Designing a nanobody against a FeoA-like domain

The target is the ferrous iron transporter FeoA-like domain-containing protein from an unclassified Sulfurovum.

Target sequence: MLLNELDENTKAVITSINAGRELKSRLYSFGLTKGKEFKVKRYSLNKNVVEIEVDRSLVGLRRGESEKIEVEIIS

Starting nanobody, numbered sequentially along the chain: QVQLQESGGGLVQPGGSLRLSCAASGSTFSAYRFGWYRQDPGKGRELVALITTKGDAIYAGSVKGRFTISRDNAKNTVYLEMSSLKPEDTAVYYCNAYDVKRKRSYDQFWGQGTQVTVSS

All structures and outcomes here were computed by a model, and none has been tested experimentally.

The first round made four substitutions in the nanobody: Arg33 to Lys in CDR1, Leu50 to Phe in CDR2, and Val100 to Ile and Tyr106 to Leu in CDR3. Predicted binding was reduced. Neither the starting design nor the variant could be placed reliably on the target, so there were no contacts to explain the difference.

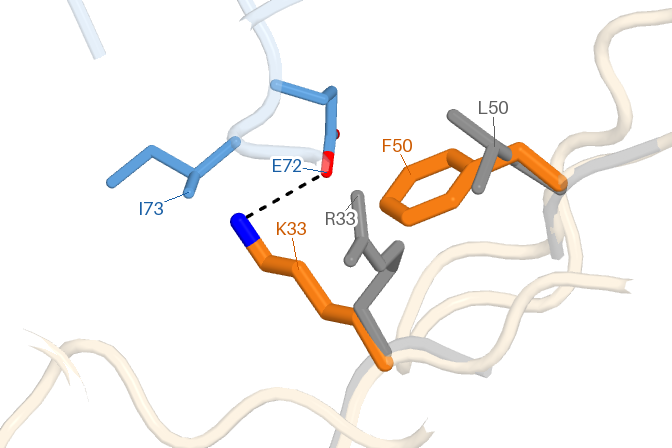
Arg33 to Lys and Leu50 to Phe by target Glu72 and Ile73, with the old binder overlaid on the new pose (old side chains gray, new ones orange, target residues blue). Only one of the repeated predictions is pictured each time, with dashes for its possible hydrogen bonds; a bond that most other predictions lack is treated as absent in the text.

Round two changed Thr52 to Ser and Ile58 to Tyr, both in CDR2, and was expected to reduce affinity. One side chain lost a methyl group and the other gained an aromatic ring, but the binding position remained uncertain. The starting design stayed as the current lead.

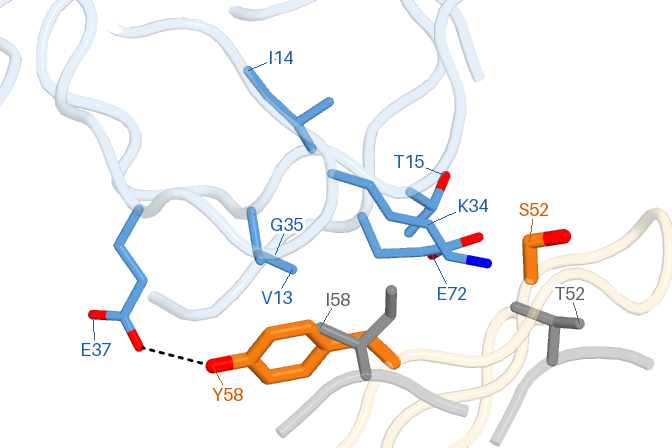
Ile58 to Tyr and Thr52 to Ser, with target residues including Val13, Thr15, Lys34 and Glu72.

Round three combined Leu50 to Pro, Ile58 to Val and Tyr59 to Phe in CDR2 with Tyr98 to Met in CDR3. Predicted binding fell, again without a dependable model of the complex. Proline fits poorly in most strands and may have disturbed the nanobody at position 50, though the four changes could not be separated.

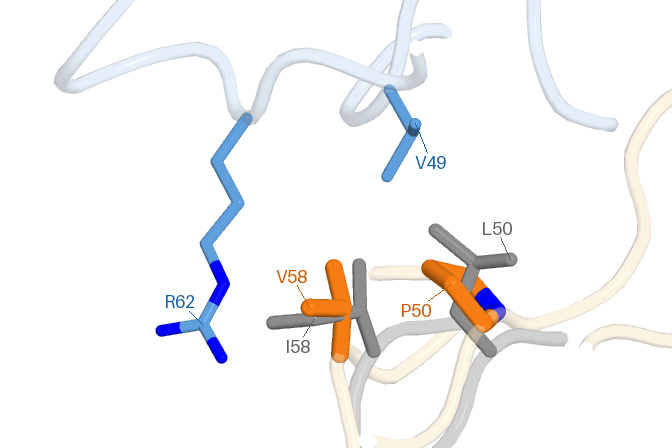
Ile58 to Val and Leu50 to Pro by target Val49 and Arg62, with the old binder overlaid on the new pose.

In round four, Ile58 to Val was made alone. Predicted binding improved, and the variant became the current lead. The nanobody now took up a definite position, with Val58 resting against target Val13, Thr15, Lys34 and Gly35. Valine is one carbon smaller than isoleucine, which suggests that this patch suits a compact hydrophobic group. Its companions in round three had apparently masked the benefit.

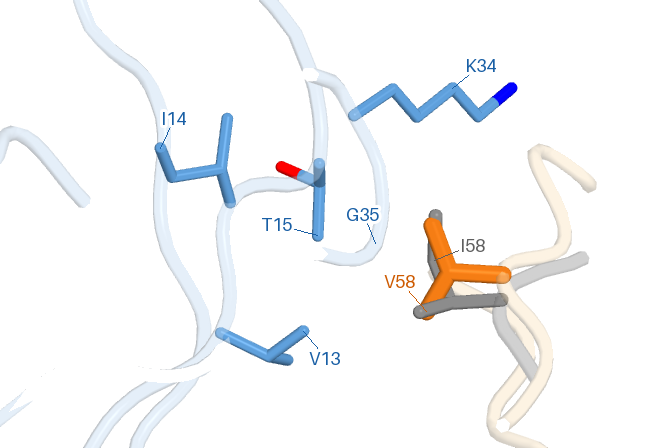
Ile58 to Val beside target Val13, Ile14, Thr15, Lys34 and Gly35.

Round five paired Arg33 to Lys with Tyr106 to Met. Predicted binding dropped sharply. In the current lead, Arg33 lay against target Glu72, formed a salt bridge with it and hydrogen-bonded to the backbone of target Ile73. Tyr106 hydrogen-bonded to target Thr10 and touched both it and Ile73. The variant had no reliable placement. Lysine keeps the charge but lacks arginine's broad array of hydrogen-bond donors, and methionine has no hydroxyl, so either could have been responsible.

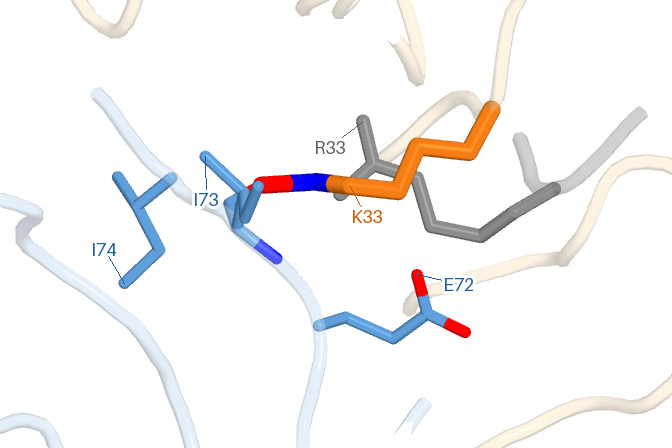
Arg33 to Lys near target Glu72, Ile73 and Ile74.

Round six tested Arg33 to Leu by itself, and this was expected to reduce affinity greatly. The model could no longer settle on a complex. Leucine can offer neither a salt bridge to target Glu72 nor a side-chain hydrogen bond to the Ile73 backbone, so those polar links probably anchored the nanobody.

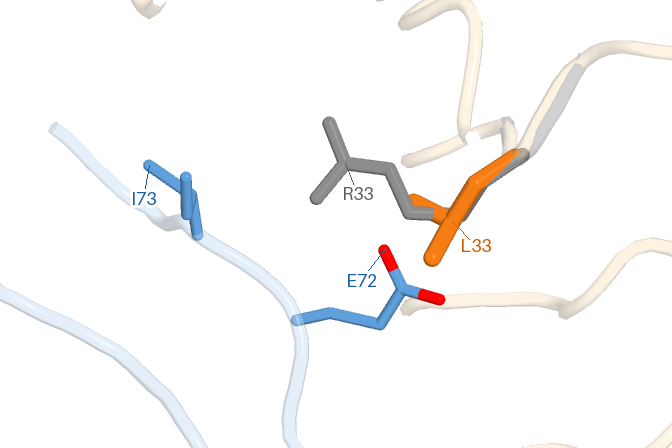
Arg33 to Leu by target Glu72 and Ile73, with the variant overlaid on the earlier pose.

Round seven brought together Thr52 to Glu, Val100 to Ile, Lys103 to Arg and Tyr106 to Met. Predicted binding was much reduced, and the placement became uncertain. Thr52 had sat against target Thr15, Val100 had grazed target Glu72, and Lys103 in CDR3 had formed a salt bridge with target Glu5. Tyr106 also gave up its hydroxyl again. A new negative charge near the target's acidic strand was one plausible culprit among several.

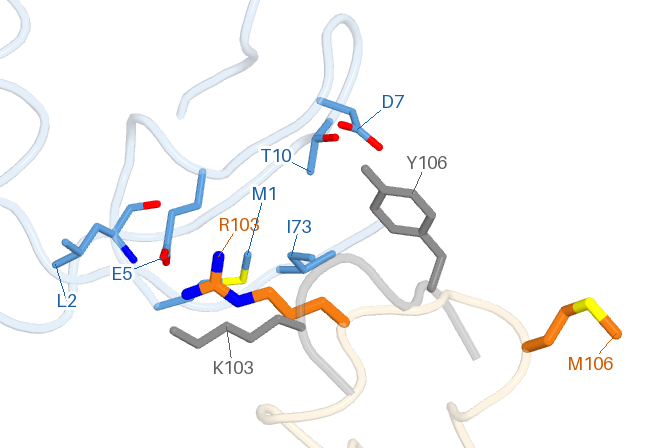
Lys103 to Arg and Tyr106 to Met, overlaid on the earlier pose, with target residues including Met1, Glu5, Thr10 and Ile73.

Round eight took Lys103 to Arg alone and left predicted binding essentially unchanged. The arginine lay against target Met1 in place of the lysine's salt bridge to Glu5, and a hydrogen bond from the nanobody's Ala57 backbone to target Lys34 disappeared. This substitution was therefore unlikely to explain round seven by itself. The current lead kept its lysine.

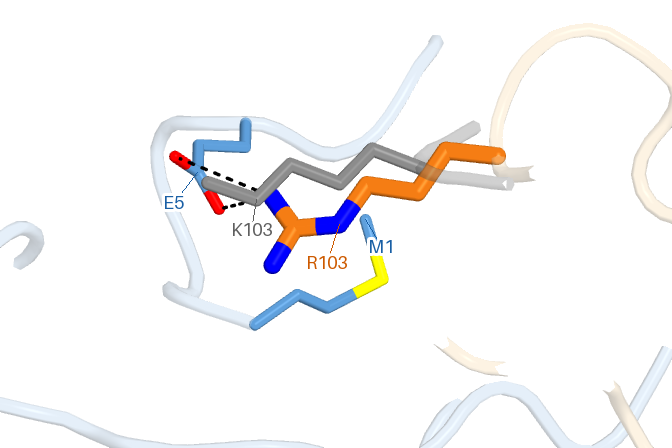
Lys103 to Arg with target Met1 and Glu5.

In round nine, Tyr98 to Asp and Tyr106 to Leu together reduced predicted binding steeply. Both tyrosines had leaned on target Ile73, and without them no convincing complex emerged. Aspartate is a poor partner for a hydrophobic side chain, and leucine cannot hydrogen-bond to target Thr10, but the share of each was unknown.

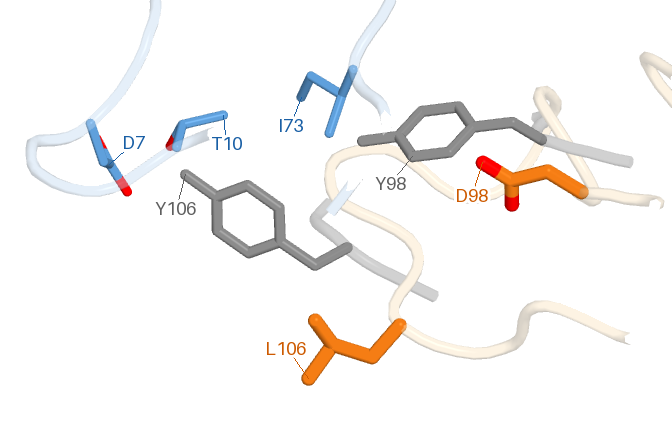
Tyr106 to Leu and Tyr98 to Asp with target Asp7, Thr10 and Ile73.

Round ten changed Ala57 to Thr in CDR2. Predicted binding stayed about the same, and the substitution was not kept. Both residues hydrogen-bonded to target Lys34 through their backbone, which probably explains why the side chain mattered little.

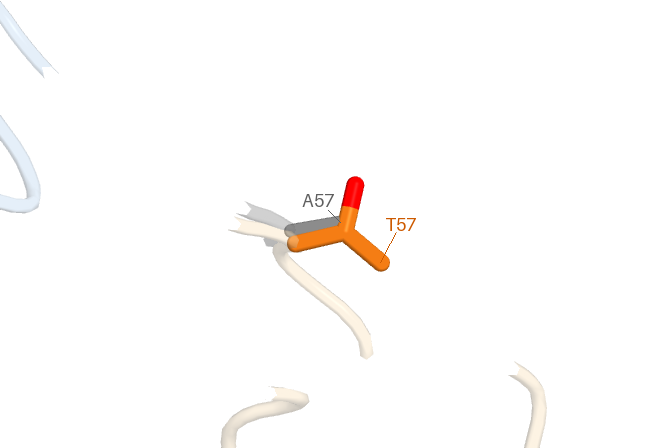
Ala57 to Thr, with no target residue close enough to be drawn.

Thr52 to Ile, the sole substitution in round eleven, was expected to lower affinity by a wide margin. Threonine had fitted against target Thr15, whereas the isoleucine variant found no dependable position. Isoleucine is larger and lacks the hydroxyl, so this site may need a small polar residue. Glutamate in round seven was also larger, and serine in round two had been tried only alongside another change, before there was a clear interface.

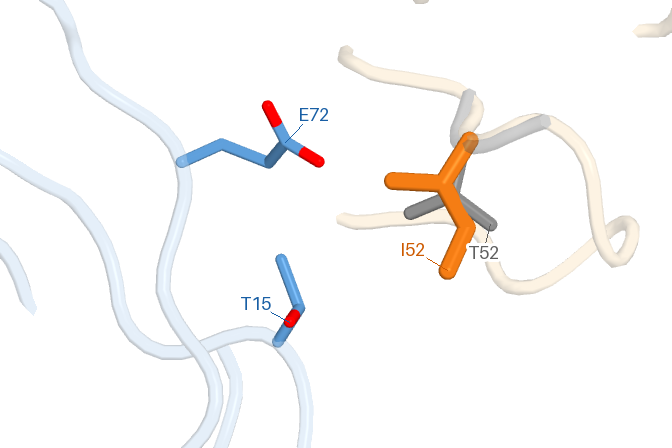
Thr52 to Ile by target Thr15 and Glu72, with the variant overlaid on the earlier pose.

Round twelve introduced Thr28 to Asp in CDR1 and Gln108 to Met in CDR3. Predicted binding improved greatly, and both entered the current lead. Gln108 had hydrogen-bonded to the backbone of target Ile74, while Met108 nestled against Ile73 and Ile74. The Ala57 backbone bond to target Lys34 was lost. Position 28 made no lasting contact before or after. A flexible hydrophobic side chain covering two isoleucines was the more obvious explanation, although neither substitution was tested alone.

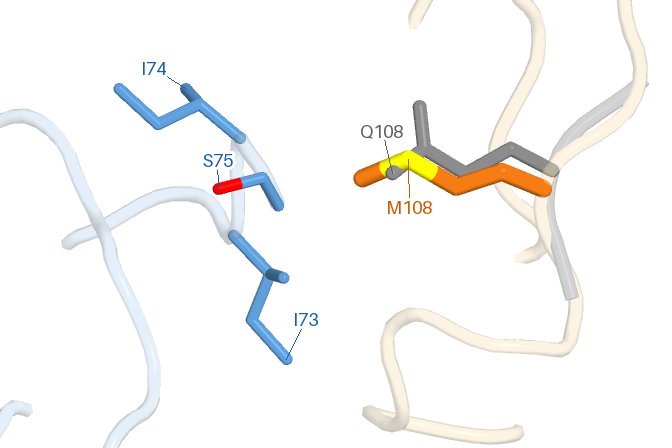
Gln108 to Met beside target Ile73, Ile74 and Ser75.

Round thirteen combined Lys103 to Arg with Ser105 to Pro, also in CDR3, and predicted binding was reduced. Lys103 by now rested on target Met1, and arginine kept that contact while adding a salt bridge to target Glu5. Ser105 had touched target Ser75, but the proline made no consistent contact, which may have outweighed the new bridge.

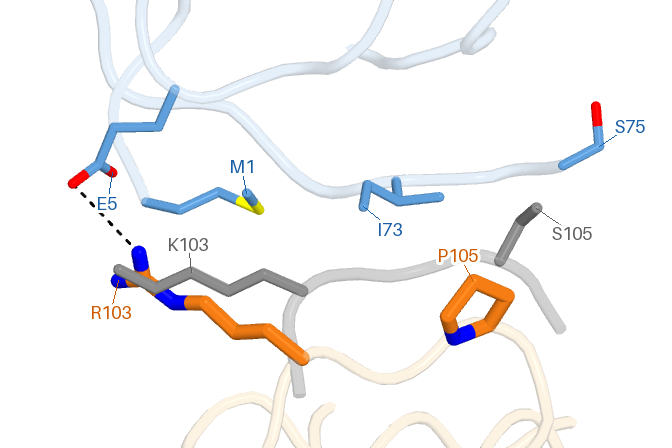
Lys103 to Arg and Ser105 to Pro with target Met1, Glu5, Ile73 and Ser75.

Round fourteen tried Lys103 to Arg alone on this newer lead. There was no appreciable change in predicted binding, so it was not adopted. Arginine again held target Met1 and bridged to Glu5, suggesting that the bridge was worth little, as is common for exposed charge pairs. The comparison pointed to the proline as the cost in round thirteen.

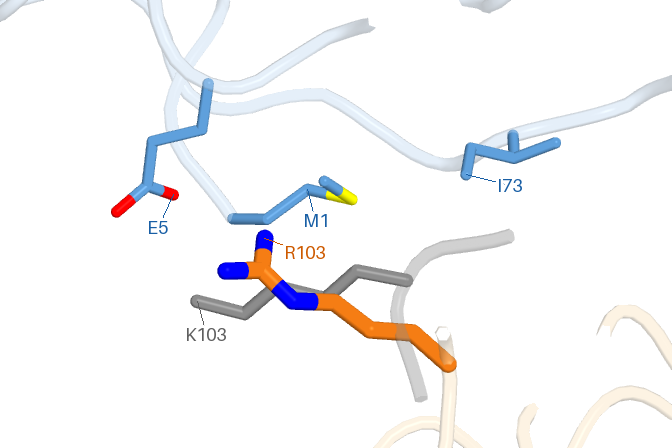
Lys103 to Arg with target Met1, Glu5 and Ile73.

Round fifteen made four CDR3 substitutions: Val100 to Ser, Arg102 to Ser, Lys103 to Arg and Ser105 to Pro. The set was expected to enhance affinity and was carried forward whole. Ser100 only brushed target Glu72, as valine had, and position 102 had no persistent contact with either side chain. Arg103 met target Met1 and Glu5 as before, while Pro105 just reached target Ser75. Only the two serines distinguished this variant from round thirteen, so one or both had turned the result around. The contacts did not show how, but the smaller residues may have helped the loop accommodate proline.

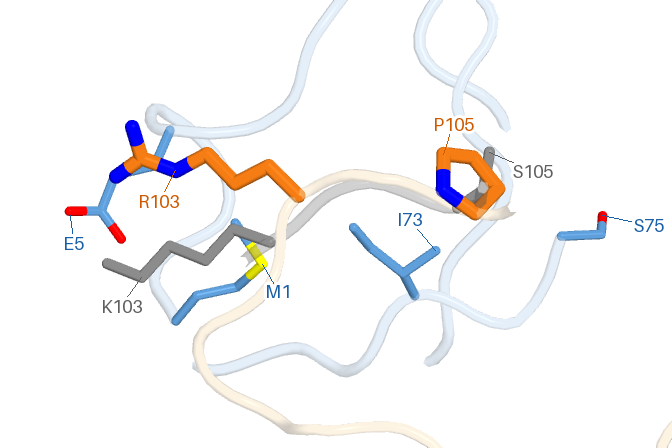
Lys103 to Arg and Ser105 to Pro with target Met1, Glu5, Ile73 and Ser75.

With Tyr106 to Ser in round sixteen, predicted binding was effectively unchanged. The tyrosine had by this point left its earlier target contacts, and serine made none either. Elsewhere, the nanobody's framework Tyr37 came against target Ile74, and Arg103 lost its bridge to target Glu5. The current lead retained Tyr106, though it seemed dispensable in this setting.

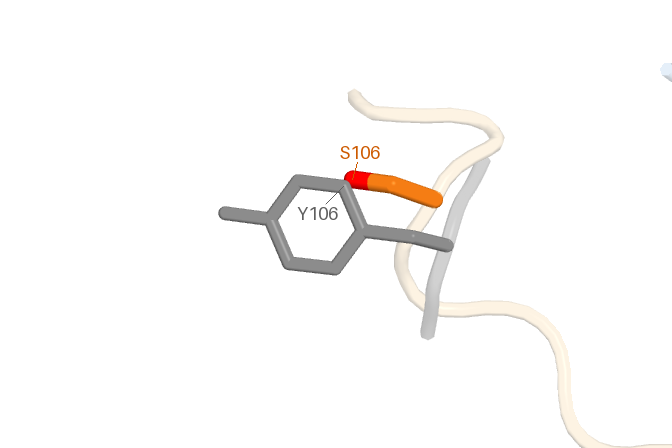
Tyr106 to Ser, with no target residue close enough to be drawn.

Round seventeen changed Tyr98 to Leu, which improved predicted binding and gave a new current lead. Leucine kept the contact with target Ile73, and further contacts appeared: Tyr37 with target Ile74, Thr52 with target Glu72, and Pro105 with target Ile73. The bridge from Arg103 to target Glu5 was lost. A smaller side chain that was still hydrophobic, unlike the aspartate of round nine, may have let the surfaces settle closer.

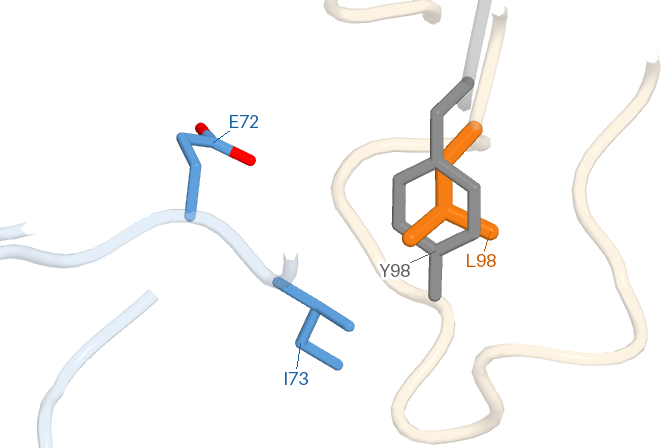
Tyr98 to Leu beside target Glu72 and Ile73.

Round eighteen made Leu50 to Lys, Lys54 to Tyr and Ala57 to Pro in CDR2, along with Ser102 to Gly. Predicted binding was far weaker, with no trustworthy placement. Leu50 had lain against target Glu72, and Lys54 had formed a salt bridge with target Glu70. Ala57 had only skimmed target Lys34, and Ser102 target Met1 and Ile73. Losing the charge pair, putting a charge in leucine's place or altering backbone flexibility could each have contributed.

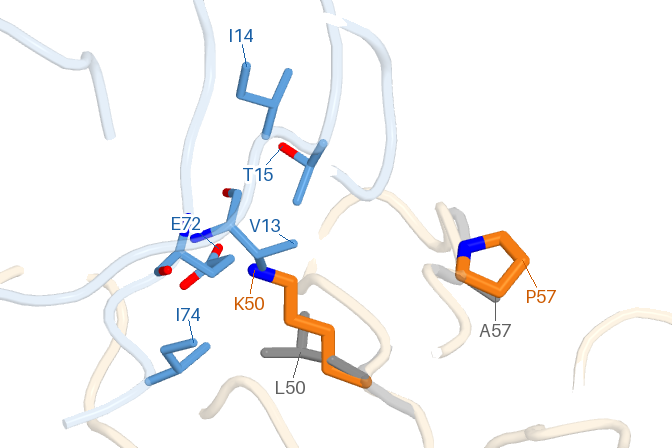
Leu50 to Lys and Ala57 to Pro, overlaid on the earlier pose, with target residues including Val13, Thr15, Glu72 and Ile74.

Round nineteen paired Val58 to Leu with Ser102 to Leu, and was expected to reduce affinity substantially. Leu58 still touched target Val13, Thr15 and Lys34 but no longer Gly35, and Leu102 lost serine's faint contacts. The nanobody's Leu47 reached target Ile74, while Thr52 parted from target Thr15 and Lys54 lost its bridge to target Glu70. A bulkier residue 58 may have displaced CDR2, in keeping with round four, though Leu102 could not be ruled out.

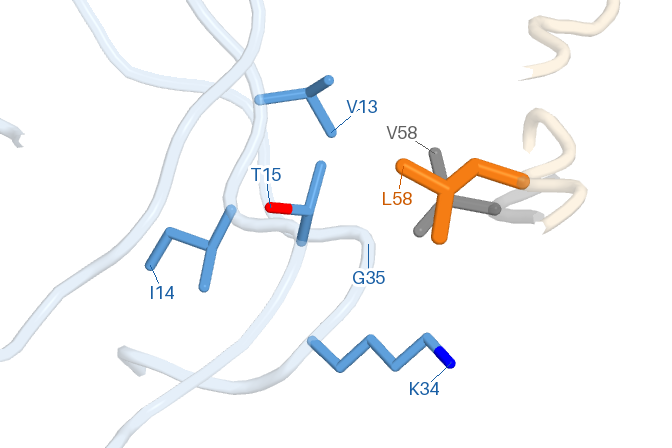
Val58 to Leu beside target Val13, Ile14, Thr15, Lys34 and Gly35.

The best design overall came from round seventeen. It carried Thr28 to Asp, Ile58 to Val, Tyr98 to Leu, Val100 to Ser, Arg102 to Ser, Lys103 to Arg, Ser105 to Pro and Gln108 to Met. Its predicted binding was greatly improved over the start, and its interface was modelled with confidence.

Final sequence: QVQLQESGGGLVQPGGSLRLSCAASGSDFSAYRFGWYRQDPGKGRELVALITTKGDAVYAGSVKGRFTISRDNAKNTVYLEMSSLKPEDTAVYYCNALDSKSRRPYDMFWGQGTQVTVSS

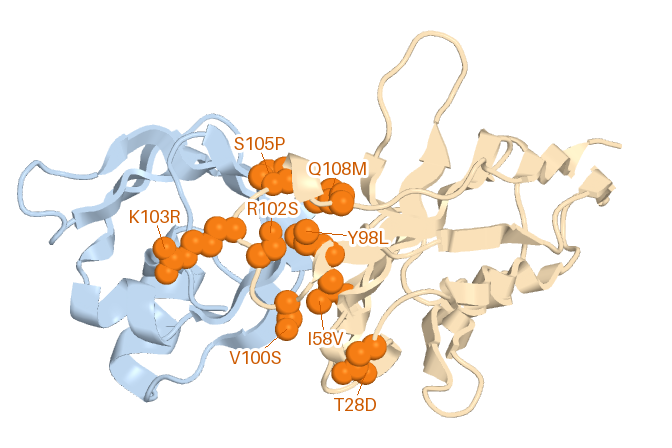
The whole final complex, with the target pale blue, the nanobody pale orange and side chains that differ from the start as orange spheres.

Against this target, the predictions favor a binder that grips the C-terminal strand from Glu70 to Ser75. Its glutamates were met by positive side chains: Arg33 paired with Glu72 while also bonding to the Ile73 backbone, and Lys54 paired with Glu70. Target Ile73 and Ile74 suited hydrophobic cover from Leu98, Pro105 and Met108, with Tyr37 both touching Ile74 and hydrogen-bonding to its backbone. Leu50 rested against target Glu72, and near target Val13, Thr15 and Gly35 the preference was for compact residues, Val58 and Thr52.

The predictions argue against replacing Arg33 or enlarging positions 52 and 58. Less firmly, since they came with other substitutions, they discourage a charge at 50 or 98 and the loss of Lys54. Proline at 105 was favored only in company with the serines at 100 and 102. The changes tried alone at 57, 103 and 106 made little difference, and a salt bridge to target Glu5 brought no clear gain in predicted binding.